Side-chain changes in a minibinder against a MoaD/ThiS family protein

Our target is a MoaD/ThiS family protein from Nitrososphaerota.

Target sequence: MITVRLLGGVKKIVGQELIRITEPVVKVSYIMDLLRKNAAEPARLNFDNVVIAVNGVDCSILGGMDASAKEGDEVTVVTIVHGGGTAF

Starting minibinder: SPMDILSLAVEITVILLDHYQGDPEASGLIKLLHFLQREAGKGEHFEEYAAKIKAVVEKLLGIVKGRIKTKKQLRIYEEIKSKHDQYLEAVAN

The two are predicted to dock like this:
Amino acid sequence: MITVRLLGGVKKIVGQELIRITEPVVKVSYIMDLLRKNAAEPARLNFDNVVIAVNGVDCSILGGMDASAKEGDEVTVVTIVHGGGTAF
Amino acid sequence: SPMDILSLAVEITVILLDHYQGDPEASGLIKLLHFLQREAGKGEHFEEYAAKIKAVVEKLLGIVKGRIKTKKQLRIYEEIKSKHDQYLEAVAN
């Protein structure tokens, strides 16, 4: 089981704090698609406005959206921006 | 090690994004921290980016310390401080 922890604004956008994935291996892109599918406003979630870490390692070092999470991994997702994506 | 340095920077960034991303004094520095940790992860100019991360986290610790009003905020500050101390140890070695 892969555990996805949703932190900060991502909790409110998705309406959940935790997602469990039963597939043995998934790409980070699959996780992003799943989060968008569950969000009322999917456009608020994109790779540029979140930090995604697999077992504490930023997925940007692991291949970004092509990075994988596997059985037993903990994935953390937190939004970089407050209130809808305008960066300062 | 470089990987230990990067992992600590990500942990600090995640905590700050979770608890302080809406703070107008901290938000710009948190975005800078996020940019710096990603640039350091590319491998080029690693030592320069690691030093900039150190300086930005020190500024953010000062802001977070000044915001402490609850036991939860104190625990968050102490966690960031502890990870920053580990970061300093990793950079020095």
């Amino acid at each position: 089981m892969i555990t996805v922890r949703l932190l900060g604004g991502v909790k409110k956008i998705v309406g959940q704090e935790l997602i469990r994935i039963t597939e043995p291996v998934v790409k980070v892109s699959y996780i992003m698609d799943l989060l968008r599918k569950n969000a009322a406003e999917p456009a608020r979630l994109n790779f540029d406005n979140v930090v995604i870490a697999v077992n504490g390692v930023d997925c940007s070092i692991l291949g970004g959206m092509d990075a994988s999470a596997k059985e037993g991994d903990e994935v953390t997702v937190v939004t970089i921006v407050h209130g809808g994506g305008t960066a300062f | 090690s470089p990987m230990d340095i990067l992992s600590l920077a990500v942990e600090i960034t995640v905590i700050l994004l979770d608890h302080y991303q809406g703070d107008p004094e901290a938000s710009g520095l948190i975005k800078l921290l996020h940019f710096l940790q990603r640039e350091a992860g590319k491998g080029e100019h690693f030592e320069e980016y690691a030093a900039k991360i150190k300086a930005v986290v020190e500024k953010l610790l000062g802001i977070v310390k000044g915001r402490i009003k609850t036991k939860k905020q104190l625990r968050i500050y102490e966690e960031i401080k502890s990870k920053h101390d580990q970061y300093l140890e990793a950079v020095a070695n």

Every structure and every effect on binding here is computed rather than measured.

We begin with Q37V, which scores about level with the starting design. Q37, on the binder's second helix, makes a hydrogen bond to the target's D58, whereas valine has no lasting contact. That bond seems dispensable, and the start remains the running best.

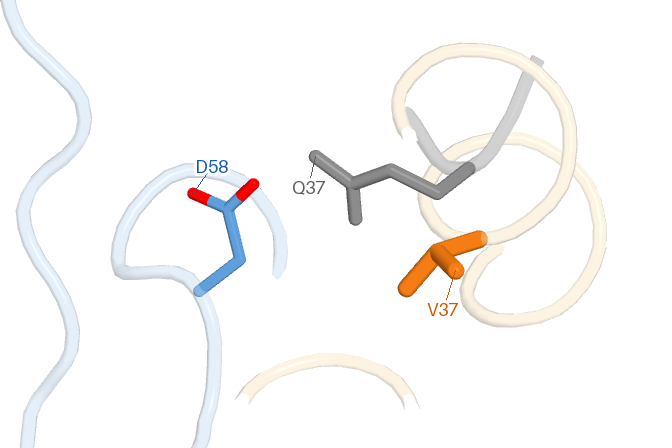
Q37V beside target D58, with the old side chain gray, the new one orange and target residues blue. Here and below, any dashes link polar atoms that lie close in one sampled model; only those that persist from model to model count as bonds in the text.

Next is Q21G, and it is predicted to be harmless. This loop glutamine hydrogen-bonds to the target backbone at T79 and V81 and rests against V81 and H82. Glycine gives all that up at no apparent cost, so a well-connected residue need not be an important one. We stay with the start.

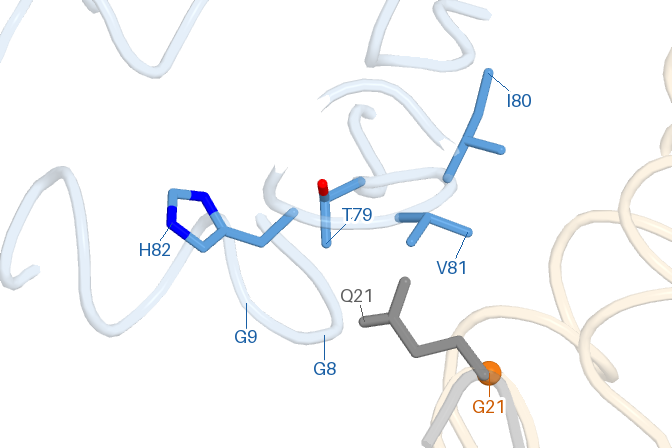
Q21G with target G8, G9 and T79 through H82.

R38E gives a poorer predicted binder. From the second helix, R38 forms a salt bridge with target D58, hydrogen-bonds to the backbone of V50 and leans on S60. With glutamate, the model cannot place the binder reliably. Putting a negative charge near D58 plausibly turns attraction into repulsion.

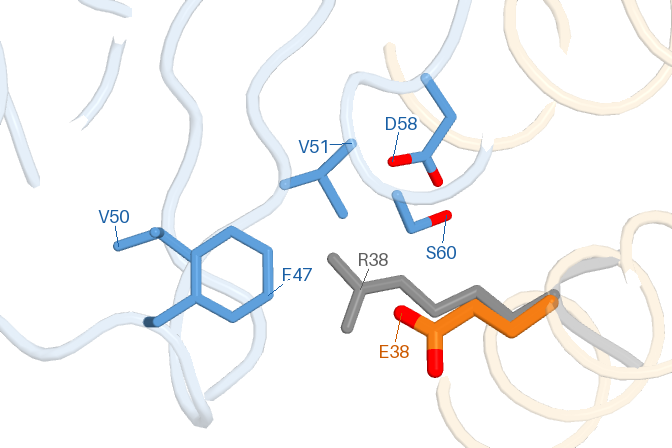
R38E, laid onto the earlier design's pose, near target V50, D58 and S60.

With G22L, the design scores far below the running best. The binder's G22 sits in a loop and only grazes target H82, and the leucine variant has no dependable placement. So faint a contact hardly explains the loss. Perhaps the loop needs a backbone shape that glycine adopts easily.

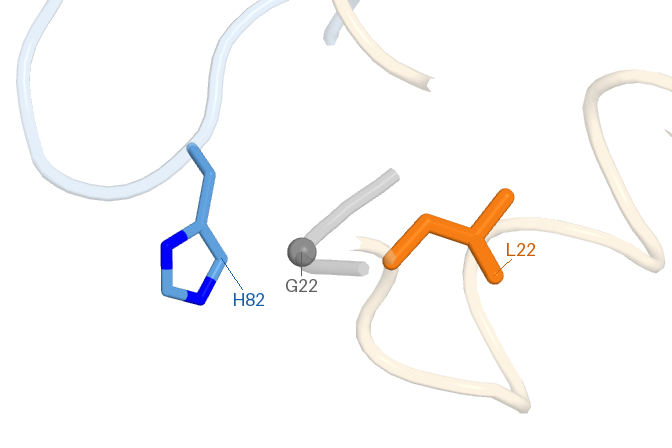
G22L, laid onto the earlier design's pose, beside target H82.

Now take G22N+R38W, which underperforms badly in silico. The loop glycine near target H82 is replaced again, and a bulky, neutral ring replaces the arginine that pairs with target D58. The model settles on no trustworthy complex. Either change could be responsible, and we cannot separate them.

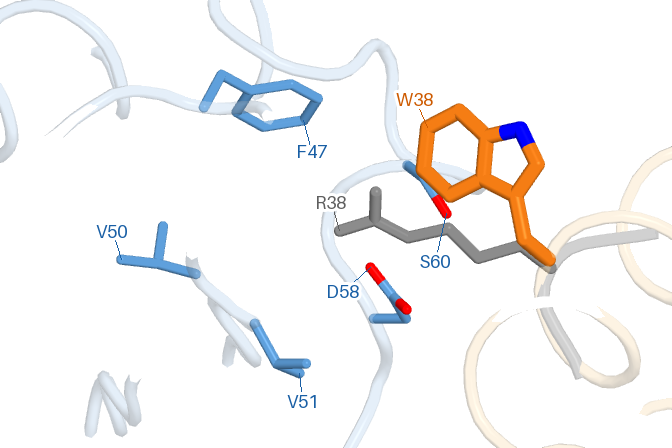
R38W, laid onto the earlier design's pose, among target F47, V50, D58 and S60.

V10R makes the design far less likely to bind, by the model. V10, on the binder's first helix, lies against target D58, so you might expect arginine to gain a salt bridge. Instead, the binding arrangement becomes uncertain. A reasonable inference is that this spot has too little room for a long side chain, whatever its charge.

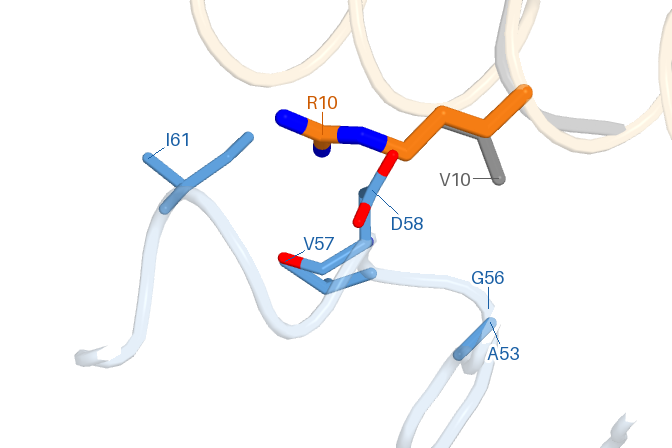
V10R, laid onto the earlier design's pose, facing target A53, G56 and D58.

R38K scores neither above nor below the running best. Lysine still lies against target D58, although arginine's salt bridge and its contacts with target V50 and S60 are gone. Set beside the glutamate result, this suggests that a positive charge here matters more than the exact bonds. We keep arginine.

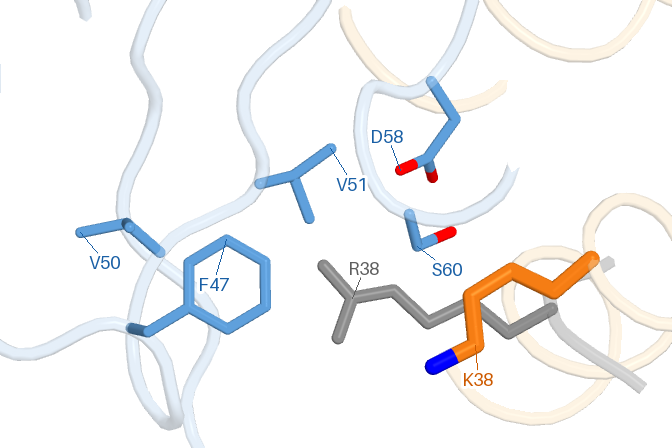
R38K with target V50, D58 and S60.

The pair S7R+Q21G is a far better predicted binder than the start. On the first helix, S7 only brushes target G56, while arginine settles against it. In the loop, glycine again gives up the bonds to the target backbone and just skims H82. Since Q21G alone makes no difference, the gain probably comes from R7, whose long side chain can cover the exposed backbone of a glycine. Both changes enter the running best.

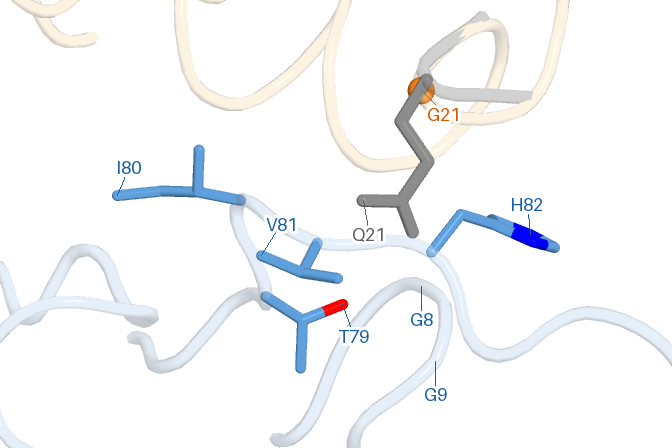
The Q21G change of this pair, with target G8, G9 and T79 through H82.

From there, R7L is predicted to be very harmful. Where arginine lies against target G56, leucine leaves the model unsure how the proteins meet. Hydrophobic bulk alone apparently does not suffice, and the position may call for arginine's reach or its charged tip.

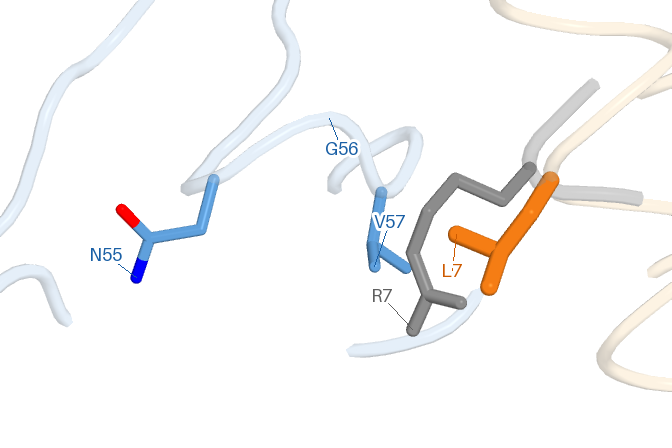
R7L next to target N55, G56 and V57.

V10T outperforms the running best in silico. By now the binder's V10 is only loosely in touch with target A53, G56 and D58. Threonine sits more snugly on G56 and D58, and the binder's R7 gains a contact with target V57. Threonine has nearly valine's shape but carries a hydroxyl, which probably suits this polar loop without the crowding we suspect for arginine. We carry T10 forward.

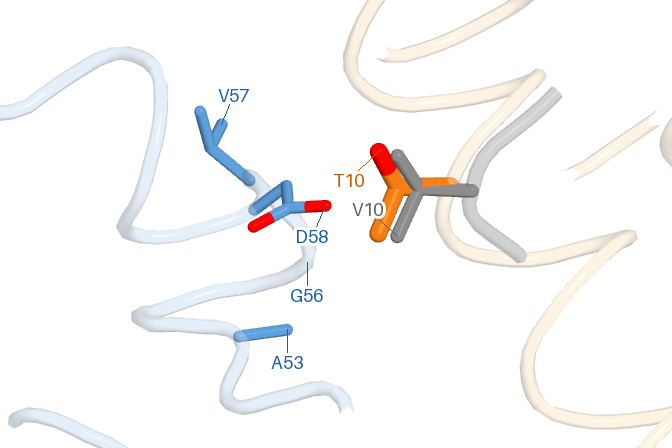
V10T with target A53, G56, V57 and D58.

Further along the first helix, L17Y scores far below our new running best. Leucine rests on target V78 and I80, and tyrosine keeps those neighbours and adds V51. The contacts alone do not explain the drop. This hydrophobic patch may accommodate a rigid ring and its hydroxyl poorly.

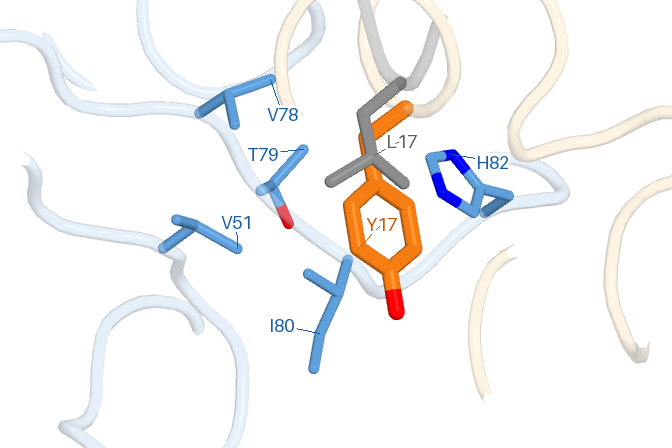
L17Y against target V51, V78 and I80.

L6D+H34I is a much poorer predicted binder. Aspartate at binder position 6 still meets target I61, but now presses a charge against a hydrophobic side chain. On the second helix, isoleucine keeps histidine's contact with target I80 and adds V51. The binder's Q37 also loses its hydrogen bond to target D58. Chemistry makes the aspartate the likelier culprit, though neither change is tested alone.

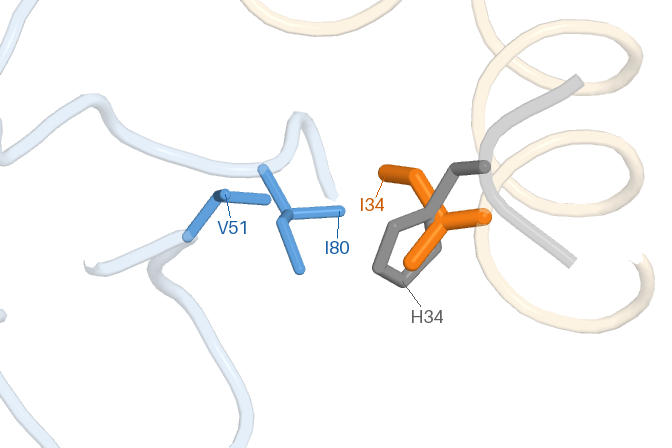
H34I beside target V51 and I80.

Then comes G21L+R38Y, which is far less likely to bind, by the model. Leucine in the binder's loop reaches target I80, V81 and H82, where glycine hardly makes contact. Tyrosine keeps target S60 but loses arginine's contact and salt bridge with D58. Losing that positive charge would fit the earlier results at position 38, but the loop change may contribute too.

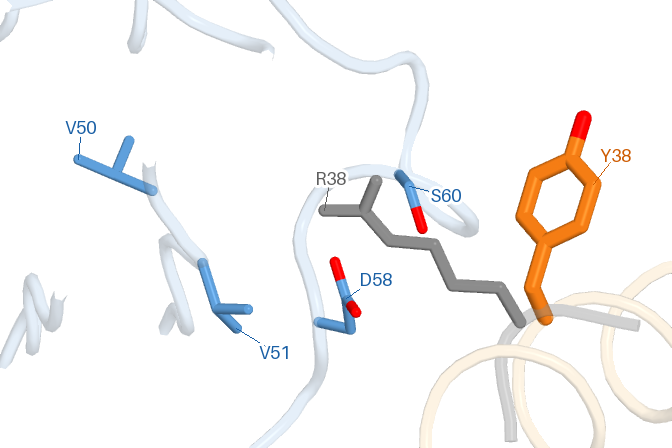
R38Y with target V50, V51, D58 and S60.

D85N is predicted to be neutral. This position, on the binder's fourth helix, has no persistent contact with the target as either aspartate or asparagine, which is presumably why removing the charge matters so little. We keep D85.

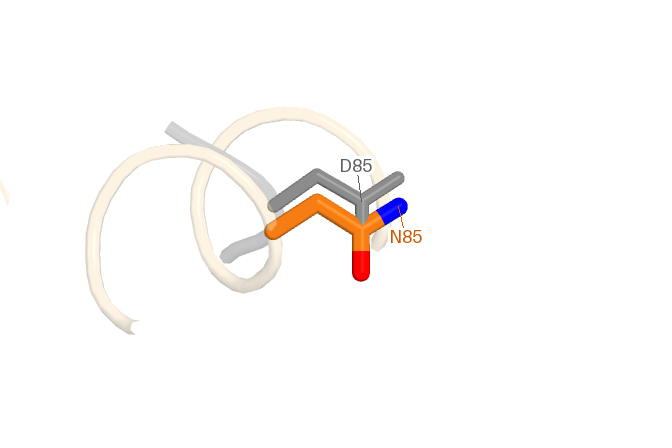
D85N, with no target residue near enough to be drawn.

Back on the first helix, L6F scores on a par with the running best. Phenylalanine lies on target I61 just as leucine does. The site seems to accept either hydrophobic side chain without rewarding the extra size, so leucine stays.

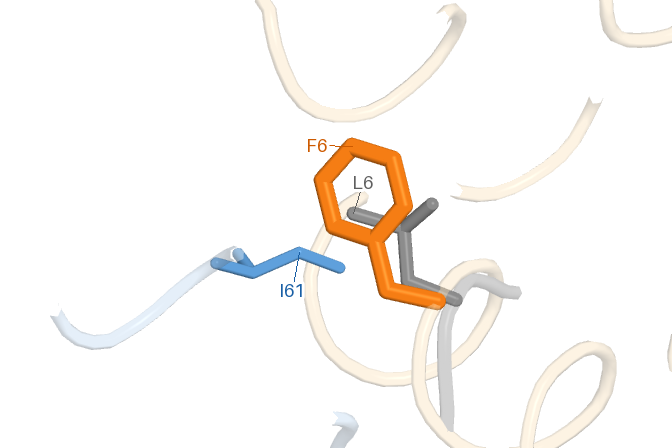
L6F against target I61.

H34V is predicted to be helpful. Histidine touches target I80, while valine rests on V51 instead. Both target residues are hydrophobic, so a compact nonpolar side chain is plausibly a better match than a polar ring. This also adds to our suspicion of the aspartate in L6D+H34I, although isoleucine need not behave like valine. V34 joins the running best.

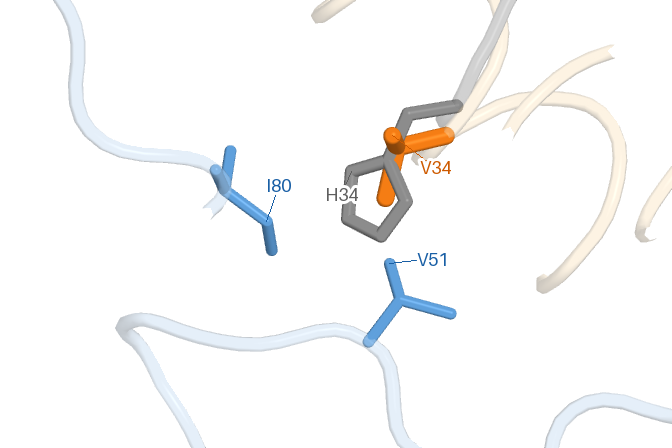
H34V beside target V51 and I80.

With S27D, the design is about as likely to bind as before, by the model. Serine, on the binder's second helix, has no regular partner on the target, and aspartate only just reaches V81 and H82. The position seems too peripheral to matter much, and we leave it as serine.

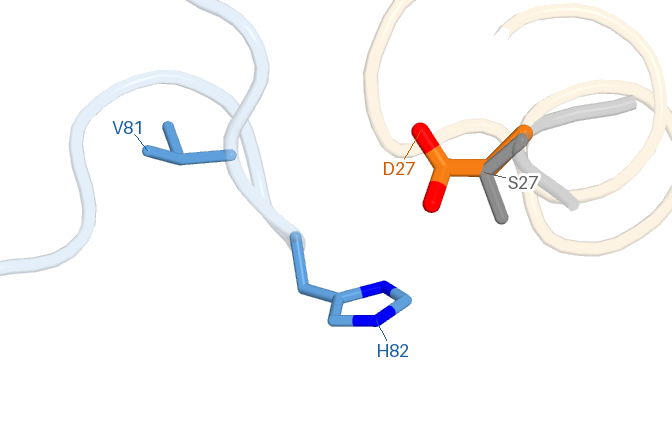
S27D near target V81 and H82.

R7H+D18W underperforms the running best in silico. Histidine keeps arginine's contacts with target G56 and V57. Tryptophan, also on the first helix, still touches target L7 but loses aspartate's hydrogen bond to the backbone of target G8. Elsewhere, the binder's M3, E11 and Q37 lose their packing against target V57, G56 and D58, respectively. That suggests a wider loosening of the interface, which we cannot assign to either change.

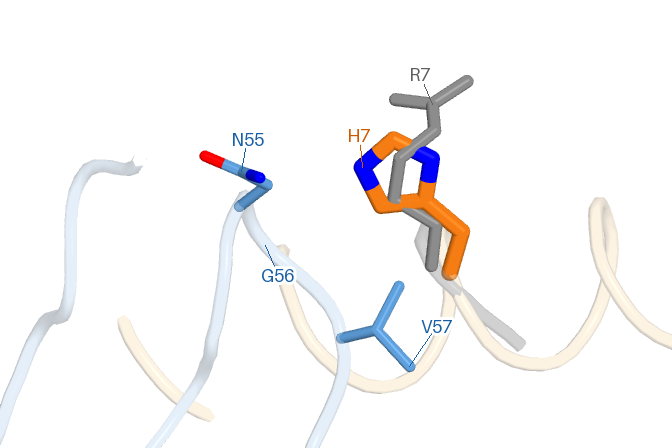
R7H next to target N55, G56 and V57.

The best design overall therefore carries S7R+V10T+Q21G+H34V. It is a far better predicted binder than the start, and the model is confident of its interface.

Final minibinder: SPMDILRLATEITVILLDHYGGDPEASGLIKLLVFLQREAGKGEHFEEYAAKIKAVVEKLLGIVKGRIKTKKQLRIYEEIKSKHDQYLEAVAN

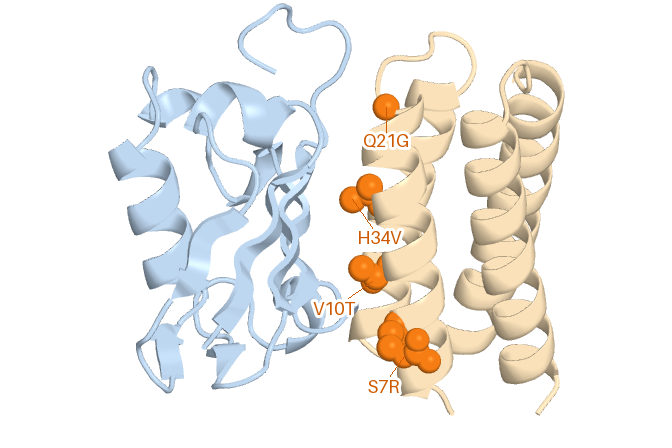
The whole final complex, with the target pale blue, the binder pale orange and the side chains that differ from the start as orange spheres.

So what does this target want from a binder? Along its loop from G56 to D58, the predictions favor polar side chains of well-matched size. Binder position 7 does best with arginine, lying over target G56 and V57. Position 10 does best with the small threonine, which in the final model hydrogen-bonds to the backbone of target D58. Position 38 appears to need a positive charge near that same aspartate, from either arginine or lysine.

On the target's hydrophobic patch of V51, V78 and I80, the predictions favor modest aliphatic side chains, here the binder's V14, L17 and V34, although V14 is never varied. Against target I61, binder position 6 takes leucine or phenylalanine equally well. The binder's G22 is worth keeping, and so, more tentatively, is D18 with its bond to the target backbone. The hydrogen bonds from binder Q21 and Q37 appear optional.

The predictions argue against a negative charge at binder position 38, arginine at 10, tyrosine at 17 and leucine at 7 or 22. Aspartate at 6 and aromatic rings at 38 also look unwise, though that evidence comes only from paired changes. Throughout, the model favors side chains whose size and polarity match their patch of the target over those that simply touch more of it.